# Designing a minibinder for an Lrp/AsnC family regulator

The target, an Lrp/AsnC family transcriptional regulator from Caulobacteraceae: MSNYKIDDFDRRLLEVLQENNLIPAERIAERVGLSVSAVQRRARRLRKEQVIVADVSVVEPKAVGRGAAFIVEVTLERESREIVEAFKARIRVAPEVQQCFYVTGDADFVLFVTARDIADYESIIERLFNDRGIRKFKTAVVLSTVKTSLLVPIGEERR

The starting binder, 87 residues long: MIITGETLLEAVRSGSSEELAKRVVREMEERIGRPLLPESAEFLIEALLSAMEQSQKYDPDEFDFTVEVNADGLGNASLEIEVERKR

Predicted structure:
Amino acid sequence: MSNYKIDDFDRRLLEVLQENNLIPAERIAERVGLSVSAVQRRARRLRKEQVIVADVSVVEPKAVGRGAAFIVEVTLERESREIVEAFKARIRVAPEVQQCFYVTGDADFVLFVTARDIADYESIIERLFNDRGIRKFKTAVVLSTVKTSLLVPIGEERR
Amino acid sequence: MIITGETLLEAVRSGSSEELAKRVVREMEERIGRPLLPESAEFLIEALLSAMEQSQKYDPDEFDFTVEVNADGLGNASLEIEVERKR
Repeated sequence: MSNYKIDDFDRRLLEVLQENNLIPAERIAERVGLSVSAVQRRARRLRKEQVIVADVSVVEPKAVGRGAAFIVEVTLERESREIVEAFKARIRVAPEVQQCFYVTGDADFVLFVTARDIADYESIIERLFNDRGIRKFKTAVVLSTVKTSLLVPIGEERR
Repeated sequence: MIITGETLLEAVRSGSSEELAKRVVREMEERIGRPLLPESAEFLIEALLSAMEQSQKYDPDEFDFTVEVNADGLGNASLEIEVERKR
């Protein structure tokens, strides 16, 4: 990500796009106070500079049969560079892992995993965590998903 | 409530897996002074049966396998499974 600095128009544009990425540029222009061409140029630049990192649809897991969710805390056998990077690499290609955080505290990683059901989760864990580099993992079953928003509060630039 | 891997394996070996799961449900209801929500009771039984099956995949000489079960005053149940490699 570059050291590119965004202005208040970029901030307003980002807020609108976070609400609805399918909104027509004409409507964005009206809301933000820019020409349509300026909206298009700024949006392209925000993507080029990786301020906007992805354009994707958010899917409800239950609607596609992935109604089970789990929070997993993982503790590595030791925090050598080799063990840490091997774990990260394995997680990056695991579609069942929705989020993974390298954290401070007692655990090394915290994962958010979705599965079809508990039996499916067992198969996922057997594939992902059957490794000598992992000392311990602890699974909490999610009772309900209260919020999974990726929206970032933006607001105006201030010191 | 903590359930050890030895307890889980013993239930499987003796063919009493469902009995153990039902006993855990009753104990949780006793502790909170009310029935669990029906969906929580069903969830807990299924999760415990699954945990018992999963426990069989971990050699007790190499791993500590534990299950922690909790219930809240609203009748919700939760379950945590912990697997730790012995040193």

## The site

The binder's third strand pairs with the edge of a target strand running from Arg135 to Val141. Its third helix lies against a target helix bearing Ile118, Glu122 and Glu126.

Each variant changes the template, meaning the best binder so far. All structures and binding outcomes here are computed, and none is measured.

## E53R

E53R in the binder is expected to raise affinity for the target. In helix 3, Glu53 sits close to target Glu122, placing like charges together. Arg53 packs against that glutamate and forms a salt bridge, so the gain probably comes from turning repulsion into attraction. Binder Glu46 and Tyr58 also make new contacts with target Ile118 and Phe137, respectively. This variant becomes the template.

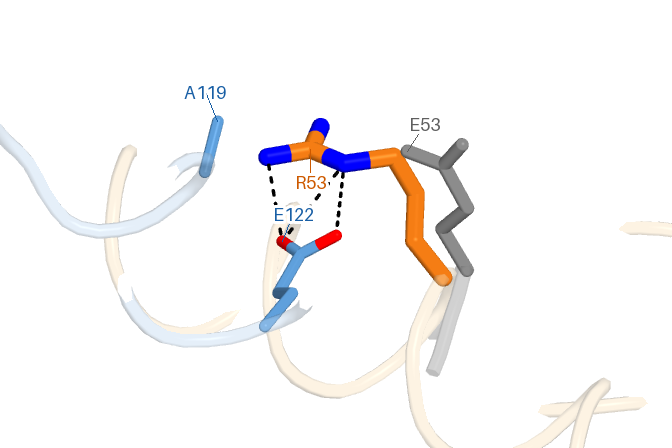
E53R beside target Ala119 and Glu122, with the old side chain gray, the new one orange and target residues blue. Only one of the repeated predictions is pictured each time, with dashes for its possible hydrogen bonds; the description keeps to bonds found in a majority of the models.

## F43H, S50I, E80I and E82Q

Once these changes are made, the binder is predicted to bind more loosely. On the helix, His43 loses phenylalanine's packing against target Val141 and Leu143, and Ile50 cannot keep serine's hydrogen bond to target Glu122. On the strand, Ile80 gives up a salt bridge to target Lys138, and Gln82 no longer touches that lysine. The cost cannot be assigned to one change, and the template stays.

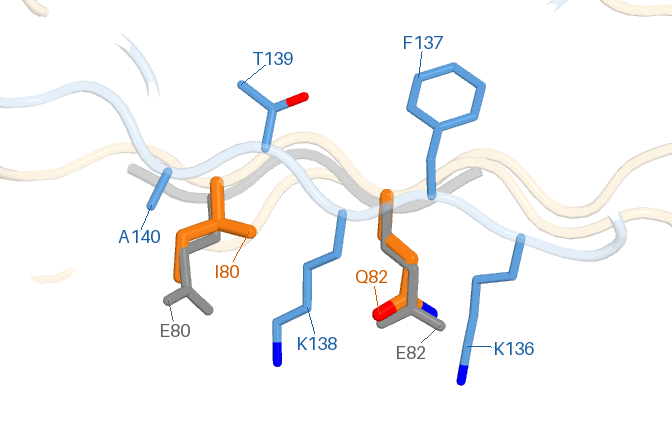
E80I and E82Q with target residues Lys136 through Ala140.

## Q54E, A77P, E82L and E84I

With these changes, predicted affinity falls sharply. No reliable complex emerges, so explanations rest on the old contacts. Glu54 would put a negative charge beside target Glu122, and proline may distort strand 3. Leu82 and Ile84 remove acids facing target Lys136, Lys138 and Arg135. The variant is dropped.

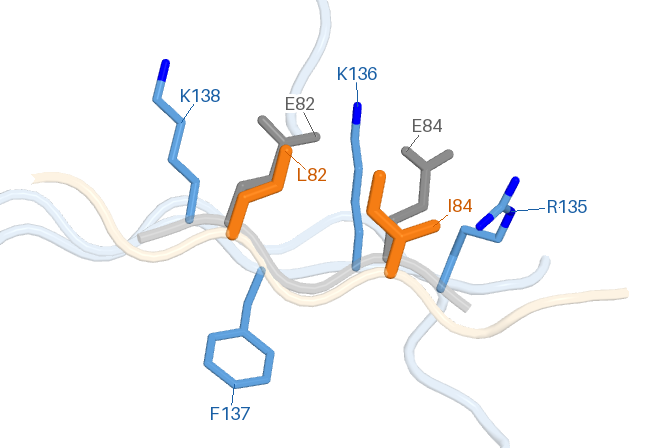
E82L and E84I with target residues Arg135 through Lys138.

## R53A, E80Y, E82K and R87H

This set is expected to lower affinity greatly, and the model cannot place the binder with confidence. Ala53 cannot bridge to target Glu122, nor Tyr80 to target Lys138, while Lys82 would face target lysines. These costs plausibly outweigh any relief from removing binder Arg87 near target Arg135. The template stays.

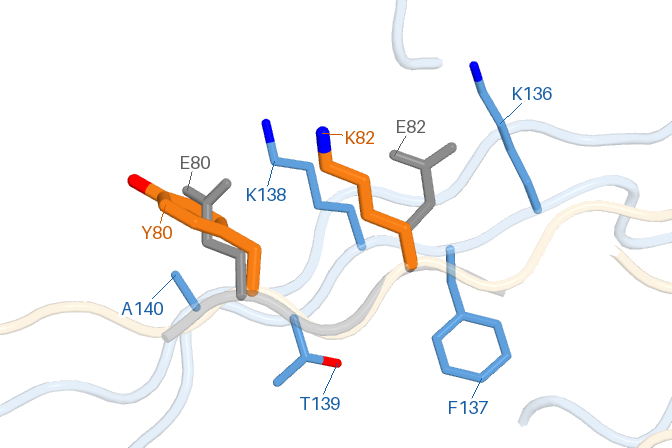
E80Y and E82K with target residues Lys136 through Ala140.

## R53K, A77Q, E80M and E82K

With these changes in place, the modelled binder binds far more loosely, and its position is again uncertain. Lys53 preserves the positive charge, and the original Ala77 only grazes target Leu143. Suspicion therefore falls on Met80 and Lys82, which strip acids from opposite target Lys136 and Lys138, though neither is tested alone. Nothing is kept.

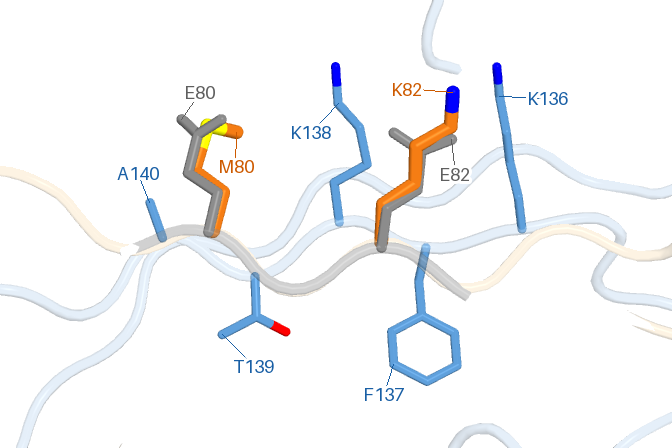
E80M and E82K with target residues Lys136 through Ala140.

## F43M, E46D, A71P and E80V

With this combination, predicted affinity rises. Val80, a branched residue suited to strands, keeps the packing on target Lys138 and Ala140 without the salt bridge. Met43 and Asp46 touch the hydrophobic surface around target Ile118 and Val141 more lightly than their predecessors, and position 71, in strand 2, stays clear of the target. The contacts do not explain the gain. All four changes enter the template.

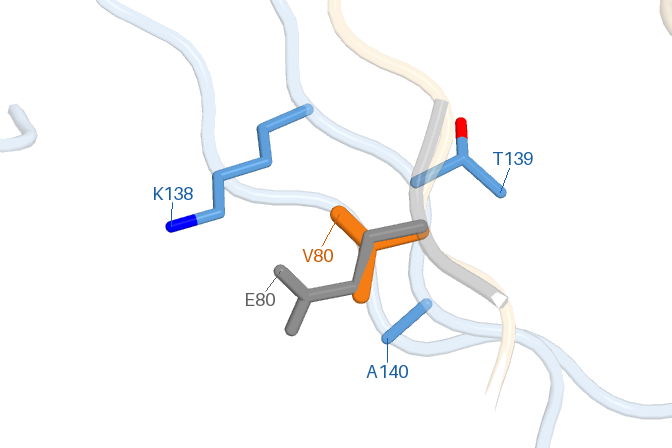
E80V with target Lys138, Thr139 and Ala140.

## F63Y

F63Y is expected to leave affinity intact. Neither ring at this strand 2 position makes lasting contact with the target. Binder Arg85 gains a salt bridge to target Glu77 and hydrogen bonds to the backbone of target Arg132 and Ile134, without evident benefit. The template keeps Phe63.

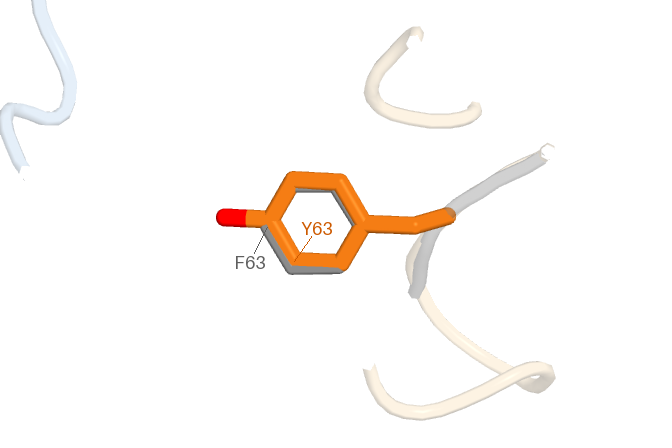
F63Y, with no target residue close enough to be drawn.

## R53K, K57R, E82K and R85L

Once these changes are introduced, the binder is predicted to bind much more loosely. Arg57 maintains the salt bridge to target Glu126, but Lys53 loses the one to target Glu122, and Lys82 the one to target Lys136. Leu85 keeps its backbone pairing with target Arg135, while binder Leu79 loses its pairing with target Val141. Poorer charge matching and a fraying strand may both contribute. The template stays.

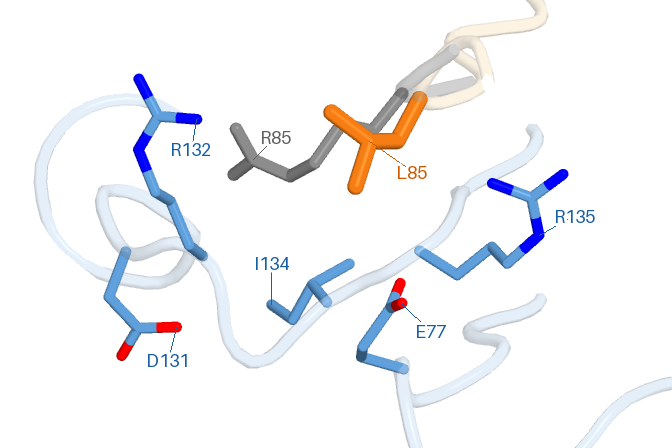
R85L with target Glu77, Asp131, Arg132, Ile134 and Arg135.

## V80E

With V80E, predicted affinity stays about where it was. The restored glutamate packs on target Ala140, but loses valine's contact with target Lys138 and does not recover the salt bridge. Position 80 thus appears tolerant, and valine alone is unlikely to explain the earlier gain. Val80 remains.

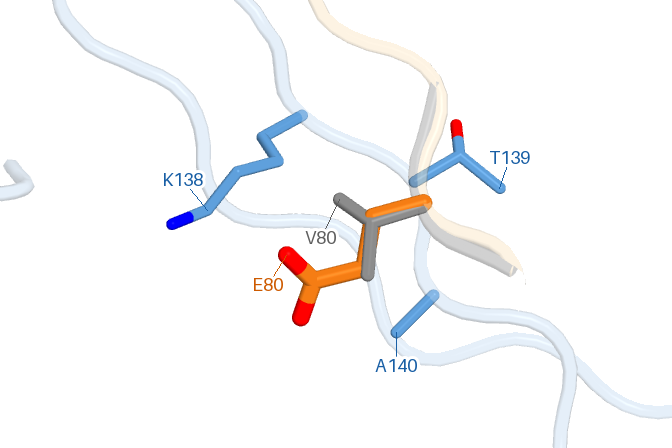
V80E with target Lys138, Thr139 and Ala140.

## A47S, S50A and L79V

These changes are expected to leave affinity essentially intact. Val79 retains the backbone pairing with target Val141 and adds packing against it. Ser47, in helix 3, brushes target Ile118 and Val141. Ala50 still packs on target Ile118 but cannot hydrogen-bond to target Glu122. Small gains and losses may cancel, and the template stays.

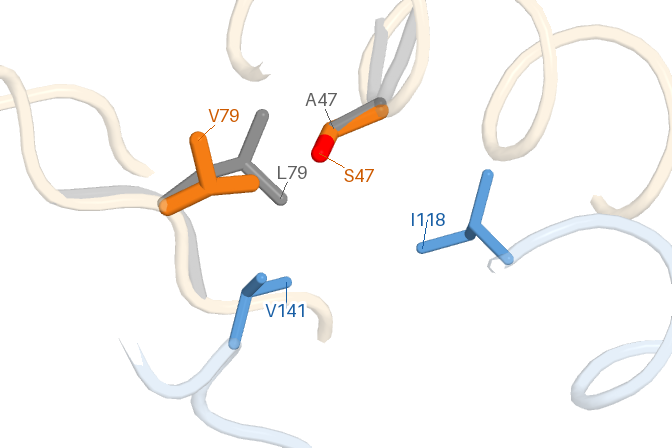
L79V and A47S with target Ile118 and Val141.

## A47M, E84Q and R85Y

In this variant, the binder is predicted to bind far more loosely. Met47 reaches target Phe70, Ile118 and Val141, though binder Ser50 loses contact with that isoleucine. Neutral Gln84 gives up the salt bridge to target Arg135, and Tyr85 holds that arginine only through the backbone. The added packing apparently cannot offset the losses, and the variant is set aside.

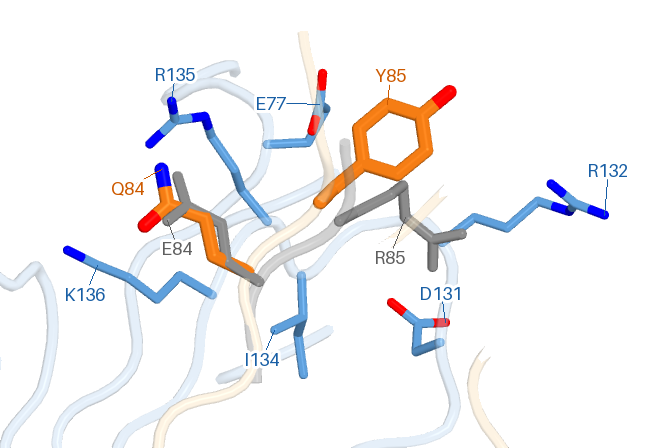
R85Y and E84Q with target Glu77, Asp131, Arg132, Ile134, Arg135 and Lys136.

## M43Y, L79M and R85Y

With these changes, computed affinity falls steeply. Tyr43 packs on target Ile118 and Val141 more closely than methionine does, and Met79 adds contact with that valine. Tyr85 keeps both packing and backbone pairing with target Arg135. The contacts do not account for the loss, although R85Y is shared with the previous variant. The template stays.

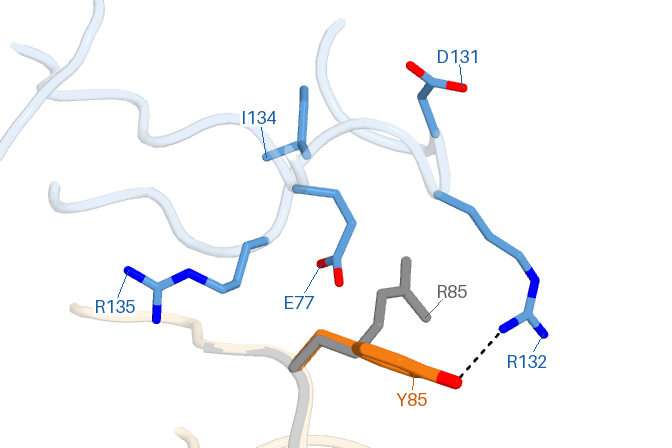
R85Y with target Glu77, Asp131, Arg132, Ile134 and Arg135.

## A47G, Q54F, R85Y and R87K

This set is expected to lower affinity. Phe54 extends glutamine's contact with target Glu122 to target Ile125 and Phe137, and Tyr85 hydrogen-bonds to target Arg132. However, binder Arg53 stops packing on target Glu122, Lys87 makes no lasting contact, and glycine may weaken helix 3. Tyr85 is again a suspect, though never isolated. These changes are discarded.

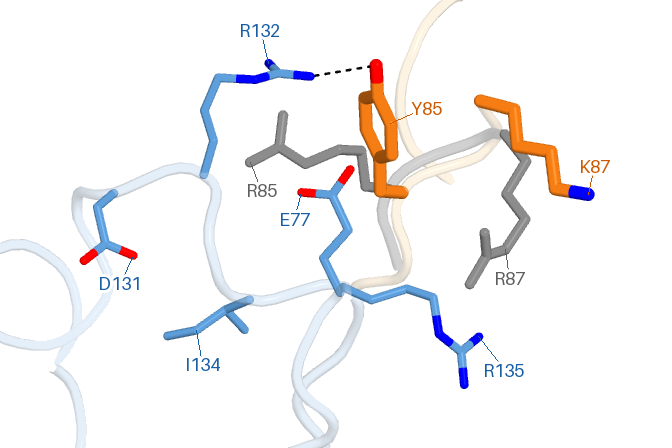
R85Y and R87K with target Glu77, Asp131, Arg132, Ile134 and Arg135.

## S50Y, Q54E and S55V

Once helix 3 carries these changes, the modelled binder binds much more loosely. Tyr50 packs on target Ile118, Tyr121 and Glu122, but serine's hydrogen bond is gone, as is binder Arg53's packing on that glutamate. Glu54 brings a like charge beside it, while position 55 stays out of contact. Crowding and repulsion are both plausible causes. The template stays.

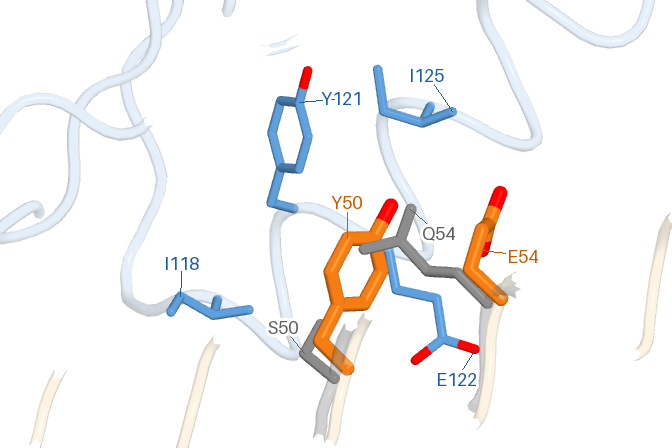
S50Y and Q54E with target Ile118, Tyr121, Glu122 and Ile125.

## S50R

With S50R, predicted affinity falls sharply. Arginine might seem a natural partner for target Glu122, yet Arg50 packs only on target Ile118. The serine hydrogen bond disappears, and binder Arg53 loses its packing on the glutamate. Since alanine was tolerated in combination, bulk is a likelier problem than the missing bond. Ser50 remains.

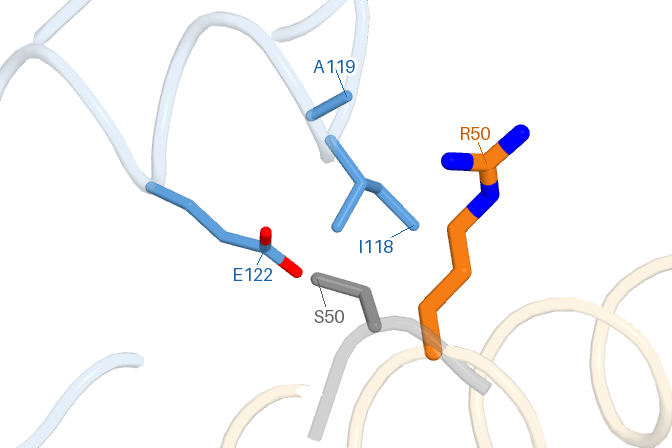
S50R with target Ile118, Ala119 and Glu122.

## A47S, Q54M and L79V

These changes are expected to raise affinity. Val79 again adds packing on target Val141, and Ser47 lightly touches target Ile118 and Val141. Met54 lies against target Glu122 as glutamine did, and binder Lys57 gains packing on target Glu126. The earlier variant with A47S and L79V was neutral, so the difference may lie in adding methionine, keeping Ser50, or both. This variant becomes the template.

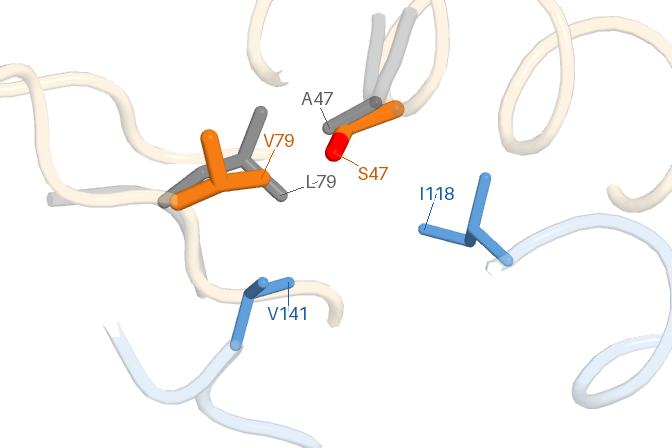
L79V and A47S with target Ile118 and Val141.

## E29D

With E29D in place, the binder is predicted to bind as before. The change shortens an acidic side chain in helix 2, and neither version holds a contact with the target. The template keeps Glu29.

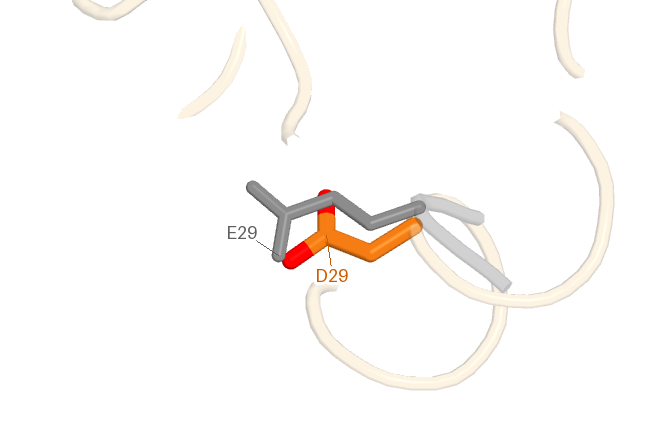
E29D, with no target residue near enough to be drawn.

## The resulting binder

The best design overall carries F43M, E46D, A47S, E53R, Q54M, A71P, L79V and E80V. It is predicted to bind far better than the start, with a confidently modelled interface.

Its sequence: MIITGETLLEAVRSGSSEELAKRVVREMEERIGRPLLPESAEMLIDSLLSAMRMSQKYDPDEFDFTVEVNPDGLGNASVVIEVERKR

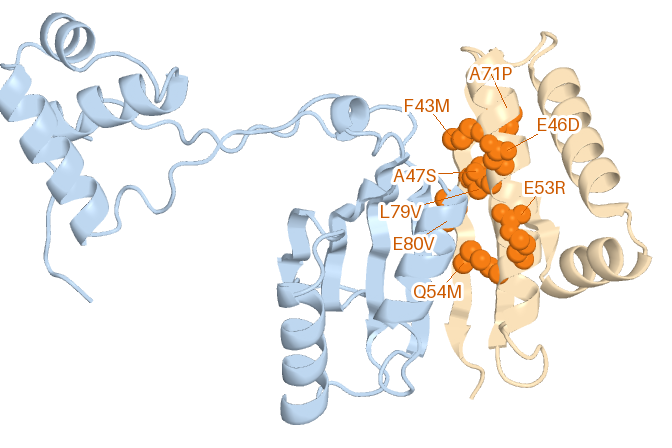
The whole final complex, with the target pale blue, the binder pale orange and side chains that differ from the start as orange spheres.

## What this target wants

The predictions favor an intact edge strand, with binder Val79, Ile81, Val83 and Arg85 pairing with the backbone of target Val141, Thr139, Phe137 and Arg135, respectively. Binder positions 82 and 84 favor glutamates, facing target Lys136 and Arg135, while position 80 accepts valine or glutamate. Every variant replacing binder Glu82, Glu84 or Arg85 fares worse, although each carries other changes too.

On the binder's helix, the predictions favor positive charge: Arg53 for target Glu122 and Lys57 for target Glu126. Position 50 is best kept small against target Ile118, and position 54 uncharged, as with methionine. Binder Met43 and Val79 supply hydrophobic packing on target Val141, as Tyr58 and Val83 do on target Phe137.

The models argue against acids beside target Glu122, lysine at binder position 82 and bulk at position 50. They also caution against enlarging side chains merely to touch more of the target, since added contact here often accompanies weaker predicted binding.